The target was a HIRAN domain-containing protein from Lacticaseibacillus.

Target sequence: MTNSDWTPKPIDPPAVPFHFDPTNPTPAPTLFPRPGQQDILLTNHHIAGTMHVDDPEHLLDALTLGQQLTLVREHNSHDAFATRIDSADGKKIGYVPKGDNTIFARLLDAGLLVYAKVTYWETRGKWPYIRADFYLRA

Starting binder sequence: SFEEIIKGFSKKQREIAKKMLEYVLKKGKNPEEAVDIAVALISAFIEAIREAAEKGDKEKVEELILFIRALVRLAIFLALQYEKKKKKEKKQ

Backbone model:
């Protein structure tokens, strides 16, 4: 009884169309803060696939610390949970790493707002290396 | 591991988080269902956070944030375990 006030009873999982639907990607969320809004830091990860963007040579040139990025579900025959990461202007930055992307994809498919903020970047050999904090907006 | 998922929680918070994570693992017949249950709990906790924030209950908001983080960590662990089993079964 003592934990019922703030630990609600579990609800059934969302229906199949919201659970896993690669043909209906989640729209880009609004990132402007609202009063009382909580931005929940989930984890810090590097961004995968940064050398496969349209212009990898200039990818790092425009980055700023704290730059907000959007997460977009992507149909991908190699990864059912593919989650693309875009700059605010819609340019592809890379992907959430495959080993860690399932929860992000399922949160997005459930209609929850997940986004990222750039925390660090450098050139590692030939590869653009970028790290970001990933947030869930409540 | 379970201890890594709840690292940094107070004693009271650890007990509640442990029951929550055990519920997810017991109700999930497999890792995929367990992740679905975790996402449903996260959704419910987001609603609880919004209510607590409107009431100015910062302690409850912070506690629910910790539980959401634990659920995300569990989901990542379960997804990695499922991928390992799927690859092992494919190679048999």
């Amino acid at each position: 009884m003592t934990n019922s006030d703030w630990t609600p009873k579990p609800i059934d999982p969302p229906a199949v169309p919201f659970h896993f639907d690669p043909t209906n990607p989640t729209p880009a969320p609004t990132l402007f803060p609202r009063p009382g809004q909580q931005d929940i830091l989930l984890t810090n990860h590097h961004i995968a696939g940064t050398m496969h963007v349209d212009d990898p040579e200039h990818l790092l040139d425009a980055l700023t610390l704290g730059q907000q990025l959007t997460l977009v579900r992507e149909h991908n025959s190699h990864d059912a949970f593919a989650t693309r990461i875009d700059s605010a202007d819609g340019k592809k930055i890379g992907y959430v790493p495959k080993g860690d992307n399932t929860i992000f994809a399922r949160l997005l498919d459930a209609g929850l707002l997940v986004y990222a903020k750039v925390t660090y970047w450098e050139t590692r050999g030939k590869w653009p290396y970028i790290r970001a904090d990933f947030y869930l907006r409540a | 591991s379970f201890e890594e998922i709840i690292k940094g929680f107070s004693k009271k918070q650890r007990e509640i988080a442990k029951k929550m994570l055990e519920y997810v693992l017991k109700k999930g017949k497999n890792p995929e269902e367990a992740v679905d249950i975790a996402v449903a709990l996260i959704s419910a906790f987001i609603e609880a956070i919004r209510e607590a924030a409107e009431k100015g209950d910062k302690e409850k908001v912070e506690e629910l944030i910790l539980f959401i983080r634990a659920l995300v960590r569990l989901a990542i662990f379960l997804a990695l375990q499922y991928e390992k089993k799927k690859k092992k079964e494919k190679k048999q």

All structures and reported effects came from computational prediction, and none was measured.

The first mutant of the starting binder, which served as the initial reference, was Arg50Ile/Ile68His. Arg50 had sat near the like-charged target Arg34, and Ile68 had packed against target Ile40. The modelled interaction got much weaker, and the binder could no longer be placed with confidence. A polar ring in a hydrophobic contact may have cost more than relieving the repulsion gained.

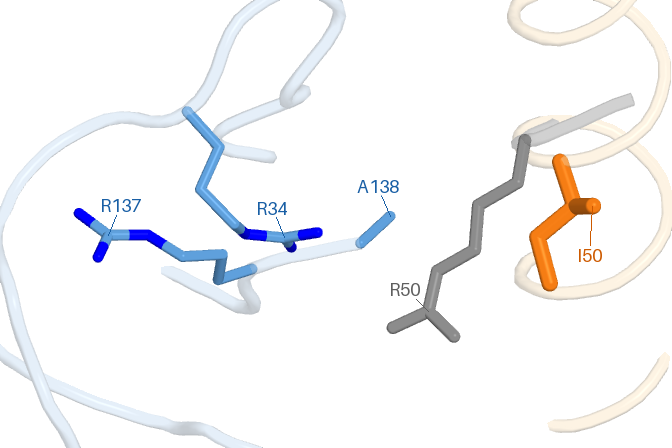
Arg50Ile near target Arg34, Arg137 and Ala138, with the old side chain gray, the new one orange and target residues blue. The close-ups each come from a single predicted structure, whose polar contacts are dashed; the text follows the consensus of the predictions, so the two can differ.

In Ile42Val/Arg50Lys/Lys60Thr, binder Ile42 had rested on target Leu107, Arg50 had been near target Arg34, and Lys60 had grazed target Trp6. The predicted effect was negative. In a shifted pose, Val42 still met Leu107, Lys50 brushed target Ala138 and Thr60 made no lasting contact. Valine, one carbon shorter, may have filled the hydrophobic site less well.

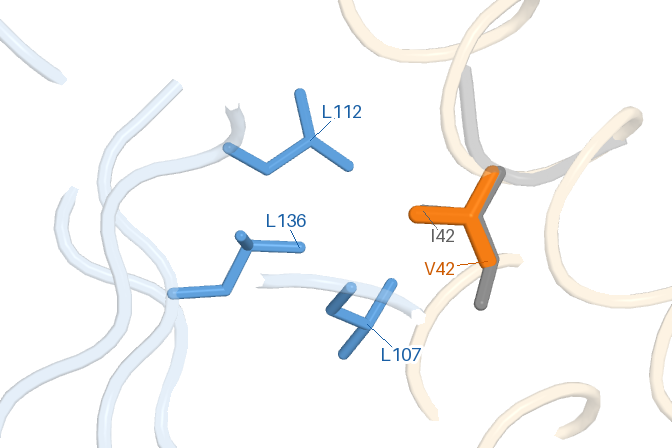
Ile42Val with target Leu107, Leu112 and Leu136.

Val35Phe/Glu63Arg replaced a valine lying against target Arg106 and a glutamate at the edge of target Trp6. The modelled interface deteriorated sharply. Phe35 spread over target Thr102, Ile103 and Arg106, Arg63 had no stable partner, and binder Val39 left target Leu107. The ring may have been too bulky, although the charge reversal could also have contributed.

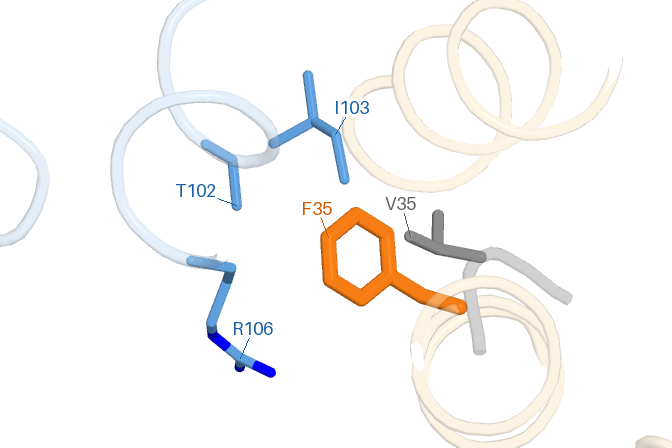
Val35Phe with target Thr102, Ile103 and Arg106.

Val35Leu/Glu63Ile changed the same two residues, the neighbours of target Arg106 and Trp6. This time the modelled interaction held about steady. Leu35 lay against target Thr102 and Arg106, and Ile63 made no regular contact. Binder Val39 again lost target Leu107, so that loss alone was unlikely to explain the previous result.

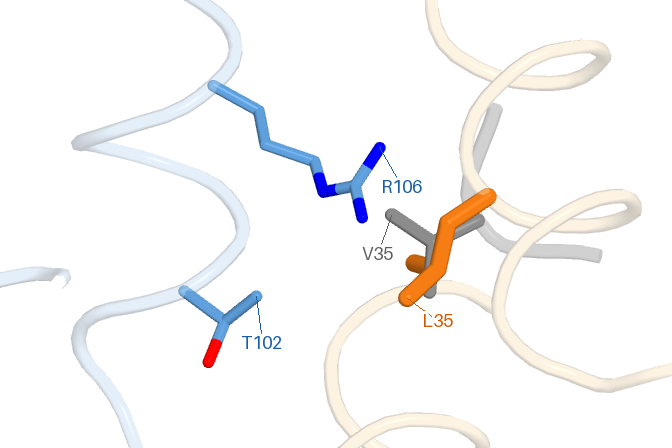
Val35Leu beside target Thr102 and Arg106.

Val39Lys/Arg69Leu removed the valine on target Leu107 and an arginine hydrogen-bonded to the backbone of target Leu41. The pair was predicted to diminish binding severely, and no reliable pose emerged. Lysine plausibly clashed with a site that was both hydrophobic and close to the positive target Arg106.

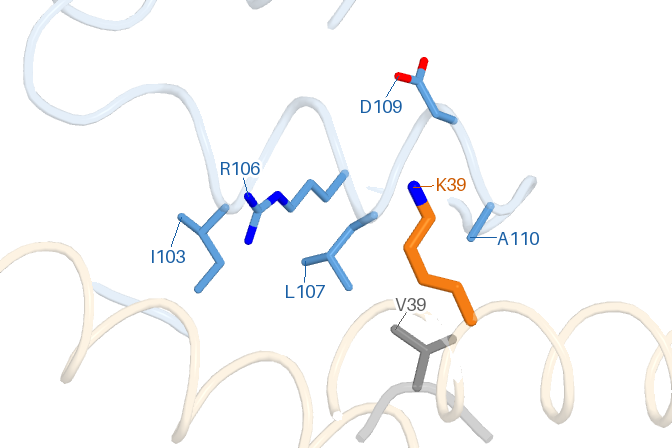
Val39Lys among target Ile103, Arg106, Leu107 and Ala110.

Before Ile16Thr/Ile46Met, binder Ile16 had touched target Trp6, and Ile46 had nestled among target Leu112, Leu136 and Ala138. The predicted effect was strongly negative. As the binder shifted, Thr16 lost the tryptophan, and Met46 kept Leu136 and Ala138 but traded Leu112 for target Ile40. A flexible methionine may have fitted this cluster less snugly than branched isoleucine, though the loss at 16 could have mattered too.

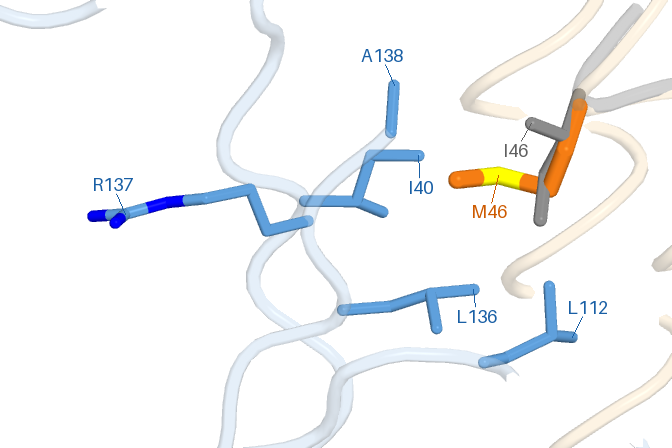
Ile46Met with target Ile40, Leu112, Leu136 and Ala138.

Lys60Thr/Leu64Ser shortened two binder side chains that had only skimmed target Trp6. The modelled interaction got stronger, and this mutant became the reference. The pose moved, but neither new residue held a contact with the target, so the contacts did not explain the gain.

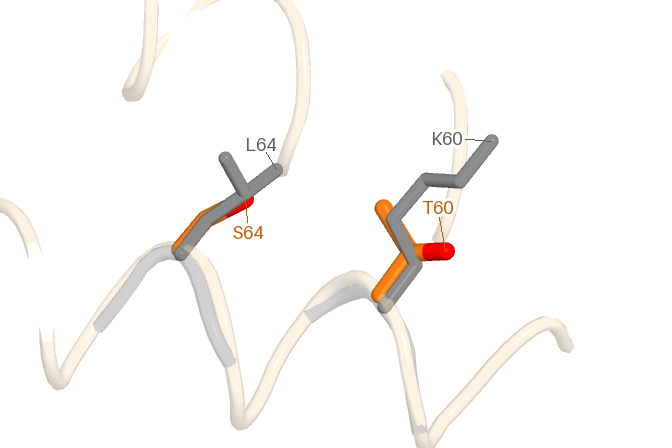
Lys60Thr and Leu64Ser, with no target residue near enough to be drawn.

Next came Ala53Arg/Leu66Val/Leu80Arg. Ala53 and Leu80 had made marginal contact with target Gly36 and Gly99, respectively, and Leu66 had no steady partner. The modelled interface improved, and all three mutations were carried into the new reference. Arg53 hydrogen-bonded to the backbone of target Gly36 and Ala138 and lay along Gly36 and Gln37, while Arg80 formed a salt bridge with target Asp100. Val66 stayed out of contact. The long arginines probably helped by reaching polar groups on the target's loops. The accompanying shift also parted binder Arg50 from target Arg34 and brought binder Pro31, Glu32 and Val35 onto target Trp6.

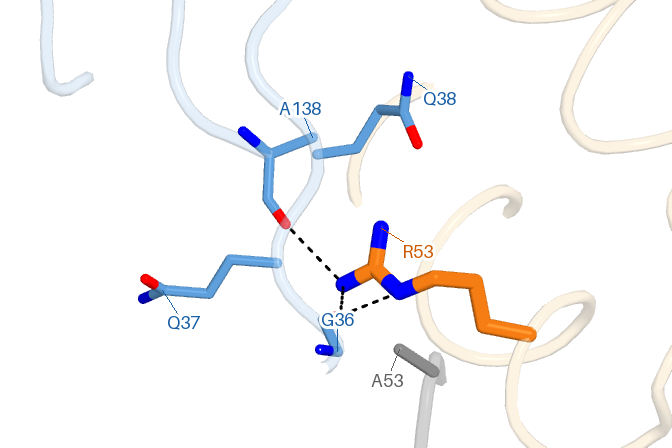
Ala53Arg with target Gly36, Gln37, Gln38 and Ala138.

Pro31Gly/Ile68Ser trimmed the residues resting on target Trp6 and Ile40, respectively. The predicted effect was roughly neutral, and the reference was retained. Gly31 lost its contact and Ser68 only just reached Ile40. The binder slid so that its Glu32 met target Phe81 and its Val35 met target Thr102 and Ile103, which perhaps compensated.

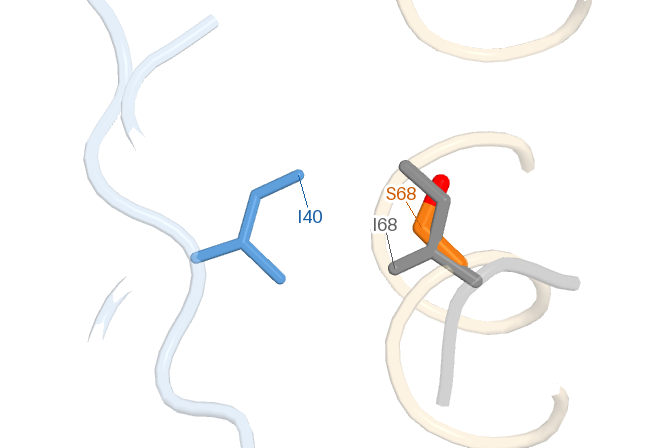
Ile68Ser beside target Ile40.

Asp36Ala/Arg53Tyr/Ala79Asp altered the binder's salt bridge to target Arg106, its hydrogen bonds to the backbone of target Gly36 and Ala138, and an alanine on target Trp6. The modelled interaction got weaker. Ala36 had no partner, and Tyr53 only brushed target Pro35 and Gly36. Asp79 hydrogen-bonded to target Thr102 and binder Glu32 took over the salt bridge to Arg106, but these apparently did not replace the lost polar anchors.

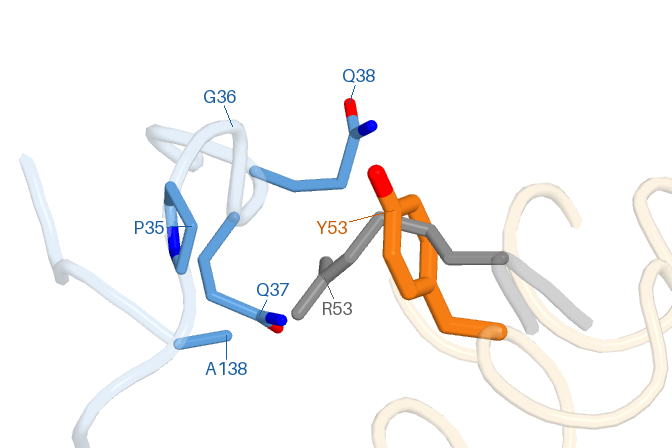
Arg53Tyr with target Pro35, Gly36, Gln37 and Ala138.

In Asp36Met/Arg69His/Arg80Gly, the outgoing Asp36 and Arg80 had paired with target Arg106 and Asp100, and Arg69 had bonded to the backbone of target Leu41. The modelled interface deteriorated badly, and the binder took a different pose. Met36 merely leaned on Arg106, His69 sat on target Ile40, and Gly80 had no steady contact. Losing both salt bridges at once was a likely cause.

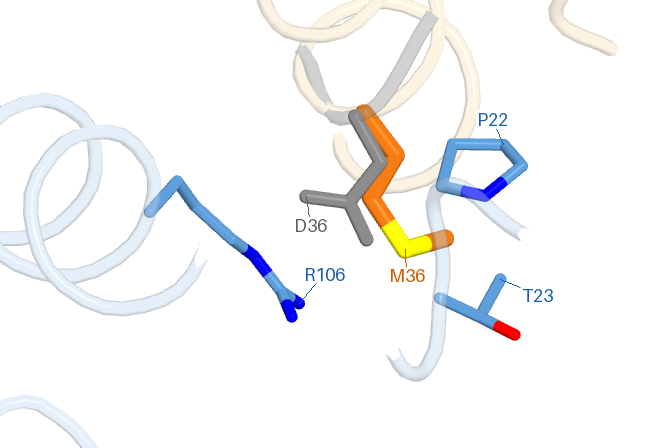
Asp36Met with target Pro22, Thr23 and Arg106.

Ile42His/Val61Ser exchanged the isoleucine on target Leu107 and a valine just within reach of target Gln38. It was predicted to diminish binding greatly. His42 contacted target Ile103 and Leu107, Ser61 was free, and the shifted binder lost both Val39's contact with Leu107 and Arg53's bond to target Gly36. The polar ring probably matched this nonpolar surface poorly.

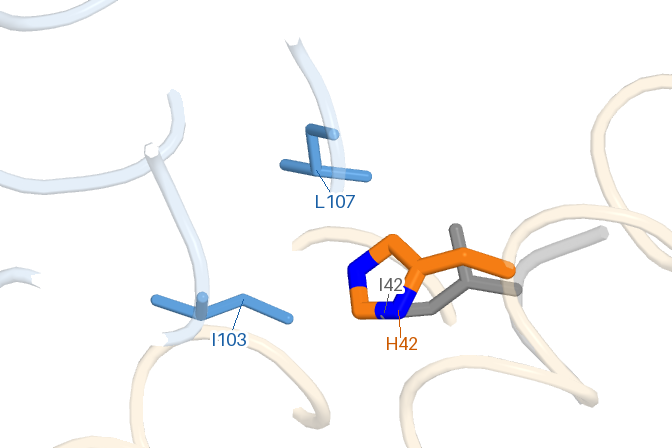
Ile42His against target Ile103 and Leu107.

For Ser43Val/Ile68Tyr/Arg80Asn, the earlier contacts were a light touch on target Leu112, packing against target Ile40 and the salt bridge to target Asp100, in that order. The modelled interaction became far weaker. In a different pose, Val43 pressed on Leu112, Tyr68 covered target Ile40, Leu136 and Ala138, and Asn80 scarcely reached Asp100. Despite its added contacts, the large tyrosine may have displaced the binder, and asparagine could not supply the missing charge.

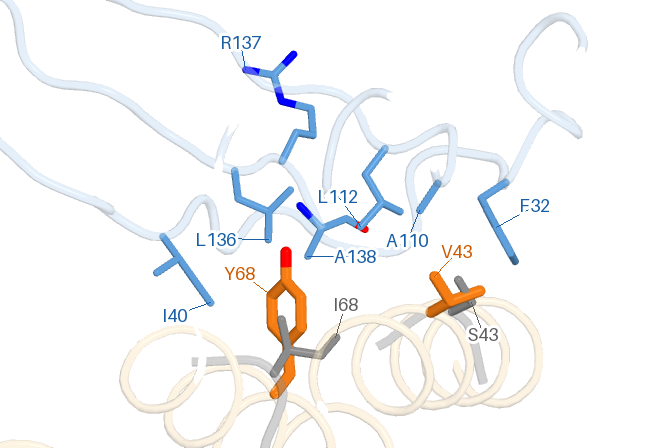
Ile68Tyr and Ser43Val with target Ile40, Leu112, Leu136 and Ala138.

Ile42Glu/Ile68Met replaced the isoleucines on target Leu107 and Ile40, respectively. A large negative effect was predicted. Both new residues kept those partners, but the binder moved and its Arg53 lost the bond to target Gly36. A carboxylate against leucine was the likelier problem, since burying an unpaired charge is costly.

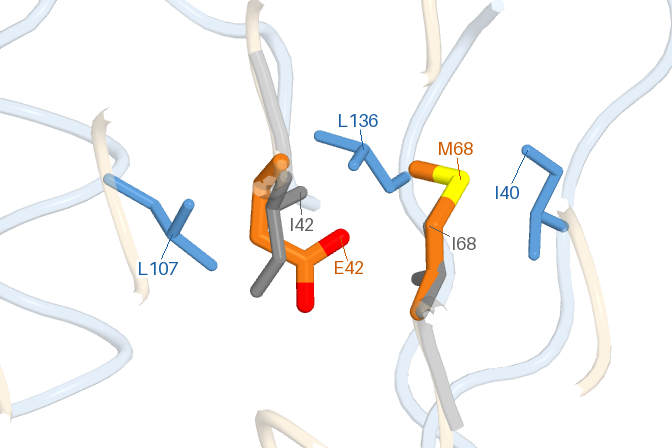
Ile42Glu and Ile68Met with target Ile40, Leu107 and Leu136.

Glu32Phe/Glu47Asp/Ile68Val followed. Glu32 had lain on target Trp6 and bonded to the backbone of target Thr7, Glu47 had no regular contact, and Ile68 had rested on target Ile40. The modelled interface was little changed, so the reference stayed. Phe32 touched target Trp6, Phe81 and Thr102, perhaps offsetting the lost hydrogen bond, while Asp47 remained free. Val68 kept Ile40, suggesting again that a smaller residue was tolerated there.

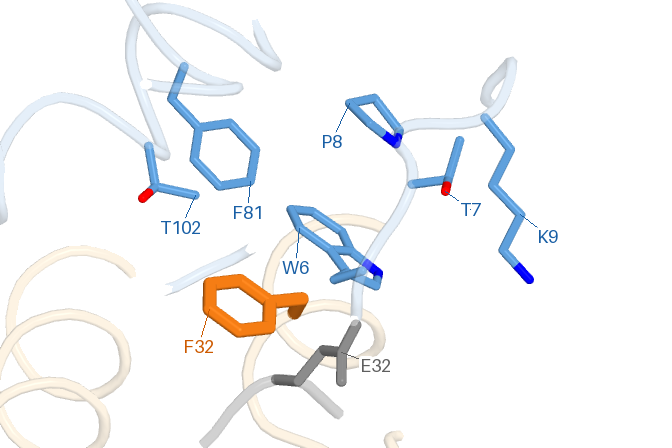
Glu32Phe with target Trp6, Thr7, Phe81 and Thr102.

With Asp36Ser/Ile76Asp/Leu78Val, the binder gave up the aspartate paired with target Arg106, an isoleucine on target Ile103 and a leucine with no lasting contact. The mutations were predicted to diminish binding. Ser36 kept a hydrogen bond to Arg106, Asp76 sat against Ile103, Val78 stayed clear, and binder Val72 came off Ile103. A neutral hydroxyl was probably a poor substitute for the salt bridge, and the new charge faced a hydrophobic residue.

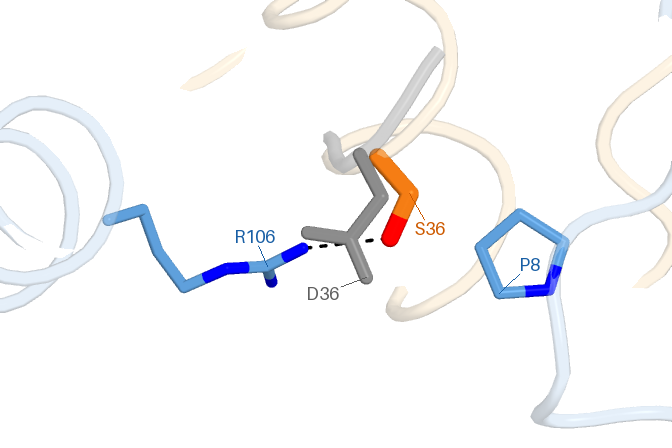
Asp36Ser with target Pro8 and Arg106.

In Val39Pro/Ala79Asn, the valine had packed against target Arg106 and Leu107, and the alanine against target Trp6. The modelled interaction weakened drastically. Pro39 kept both partners and Asn79 bonded to the backbone of target Gly99, while binder Pro31, Val35 and Tyr82 left Trp6. Proline lacks the backbone NH that a helix needs and may have distorted the binder's third helix.

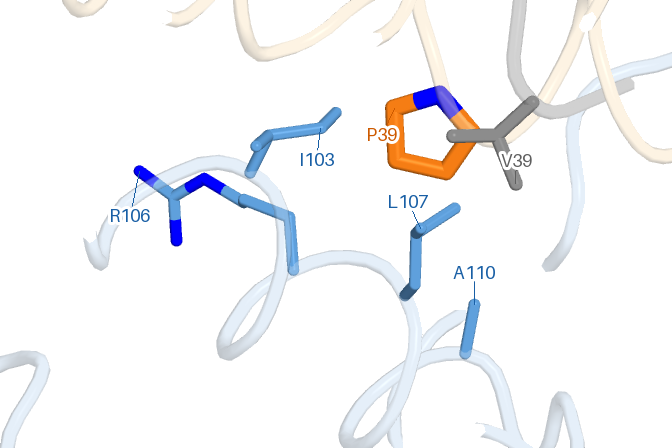
Val39Pro among target Ile103, Arg106, Leu107 and Ala110.

Pro31Phe/Ala79Gln changed two binder residues that had both rested on target Trp6. The predicted effect was positive, and this mutant became the reference. Phe31 settled on target Thr102. Gln79 hydrogen-bonded to the backbone of target Lys98, Asn101 and Thr102 and to the side chains of the latter two, and lay against target Gly99, Asp100 and Thr102. Binder Ile76 moved from target Ile103 to Asp100. Glutamine's extra length may have allowed a network that aspartate and asparagine had only partly formed, although its share could not be separated from that of Phe31.

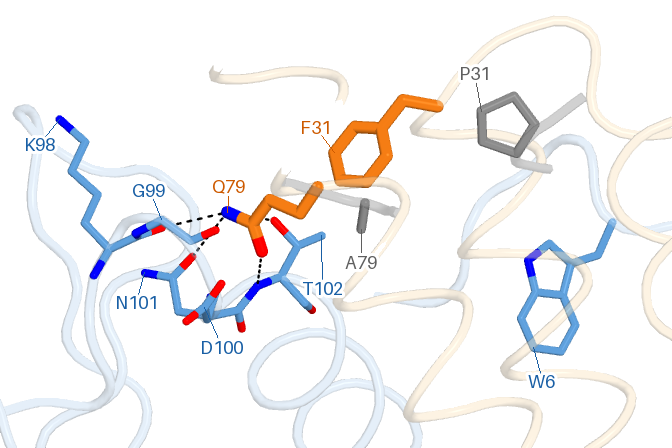
Ala79Gln and Pro31Phe with target Trp6 and the stretch from Lys98 to Thr102.

Ile49Val/Arg69Ile replaced an isoleucine on target Ala138 and the arginine bonded to the backbone of target Leu41. Predicted binding was essentially unchanged, and the mutations were not kept. Val49 met target Gln38 and Ile69 met target Ile40. The hydrogen bond thus appeared dispensable here, suggesting that the earlier losses with leucine or histidine at 69 owed much to their companion mutations.

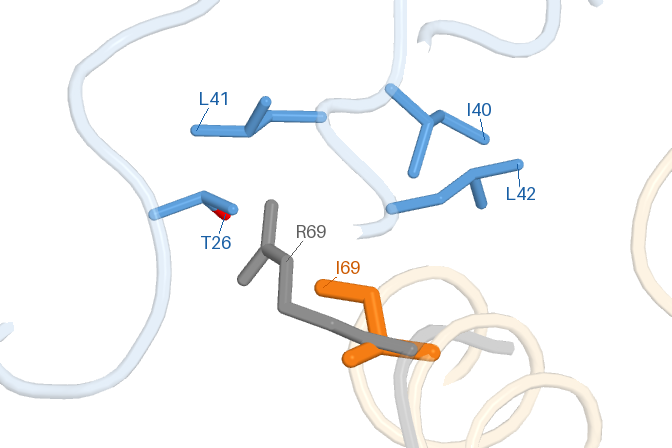
Arg69Ile with target Thr26, Ile40, Leu41 and Leu42.

The best design overall carried Pro31Phe/Ala53Arg/Lys60Thr/Leu64Ser/Leu66Val/Ala79Gln/Leu80Arg. Its interface was modelled with confidence, and its predicted interaction was far stronger than that of the starting binder.

Final binder sequence: SFEEIIKGFSKKQREIAKKMLEYVLKKGKNFEEAVDIAVALISAFIEAIREAREKGDKETVEESIVFIRALVRLAIFLQRQYEKKKKKEKKQ

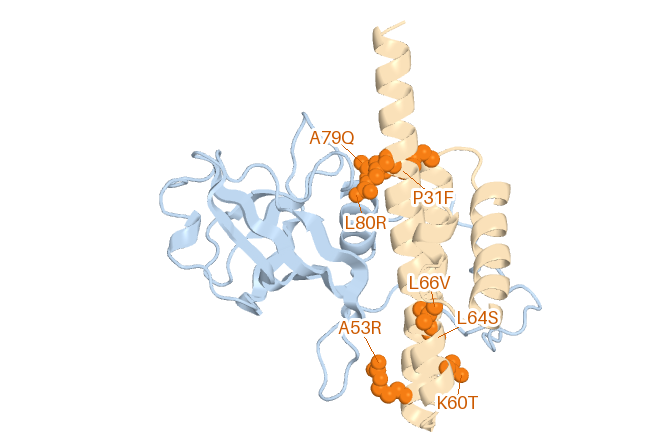
The final complex, with the target pale blue, the binder pale orange and the side chains that differ from the start as orange spheres.

For this target, the predictions favored a hydrophobic centre ringed by polar anchors, presented mainly by the binder's third and fourth helices. Because every mutant combined mutations, the preferences at single positions remained inferences. The centre called for branched aliphatic side chains: binder Val39 and Ile42 on target Leu107, Ile46 among target Leu112, Leu136 and Ala138, Ile65 and Ile68 on target Ile40, and Val72 on target Leu42 and Ile103. Binder position 35 accepted valine or leucine, and 68 tolerated smaller residues.

At the rim, the models favored binder Asp36 opposite target Arg106, Arg80 opposite target Asp100, and Arg53 reaching the backbone of target Ala138. They also favored Gln79 bonding into the target's Lys98 to Thr102 stretch, together with Phe31 on Thr102. Small polar residues at binder positions 60 and 64 were preferred as a pair for no visible reason, while the hydrogen bond from Arg69 and individual contacts with target Trp6 seemed negotiable.

The predictions argued against charge at binder positions 39, 42 and 76, proline at 39, histidine or valine at 42, methionine at 46, an aromatic ring at 35, anything bulkier or longer than isoleucine at 68, and the loss of either salt bridge.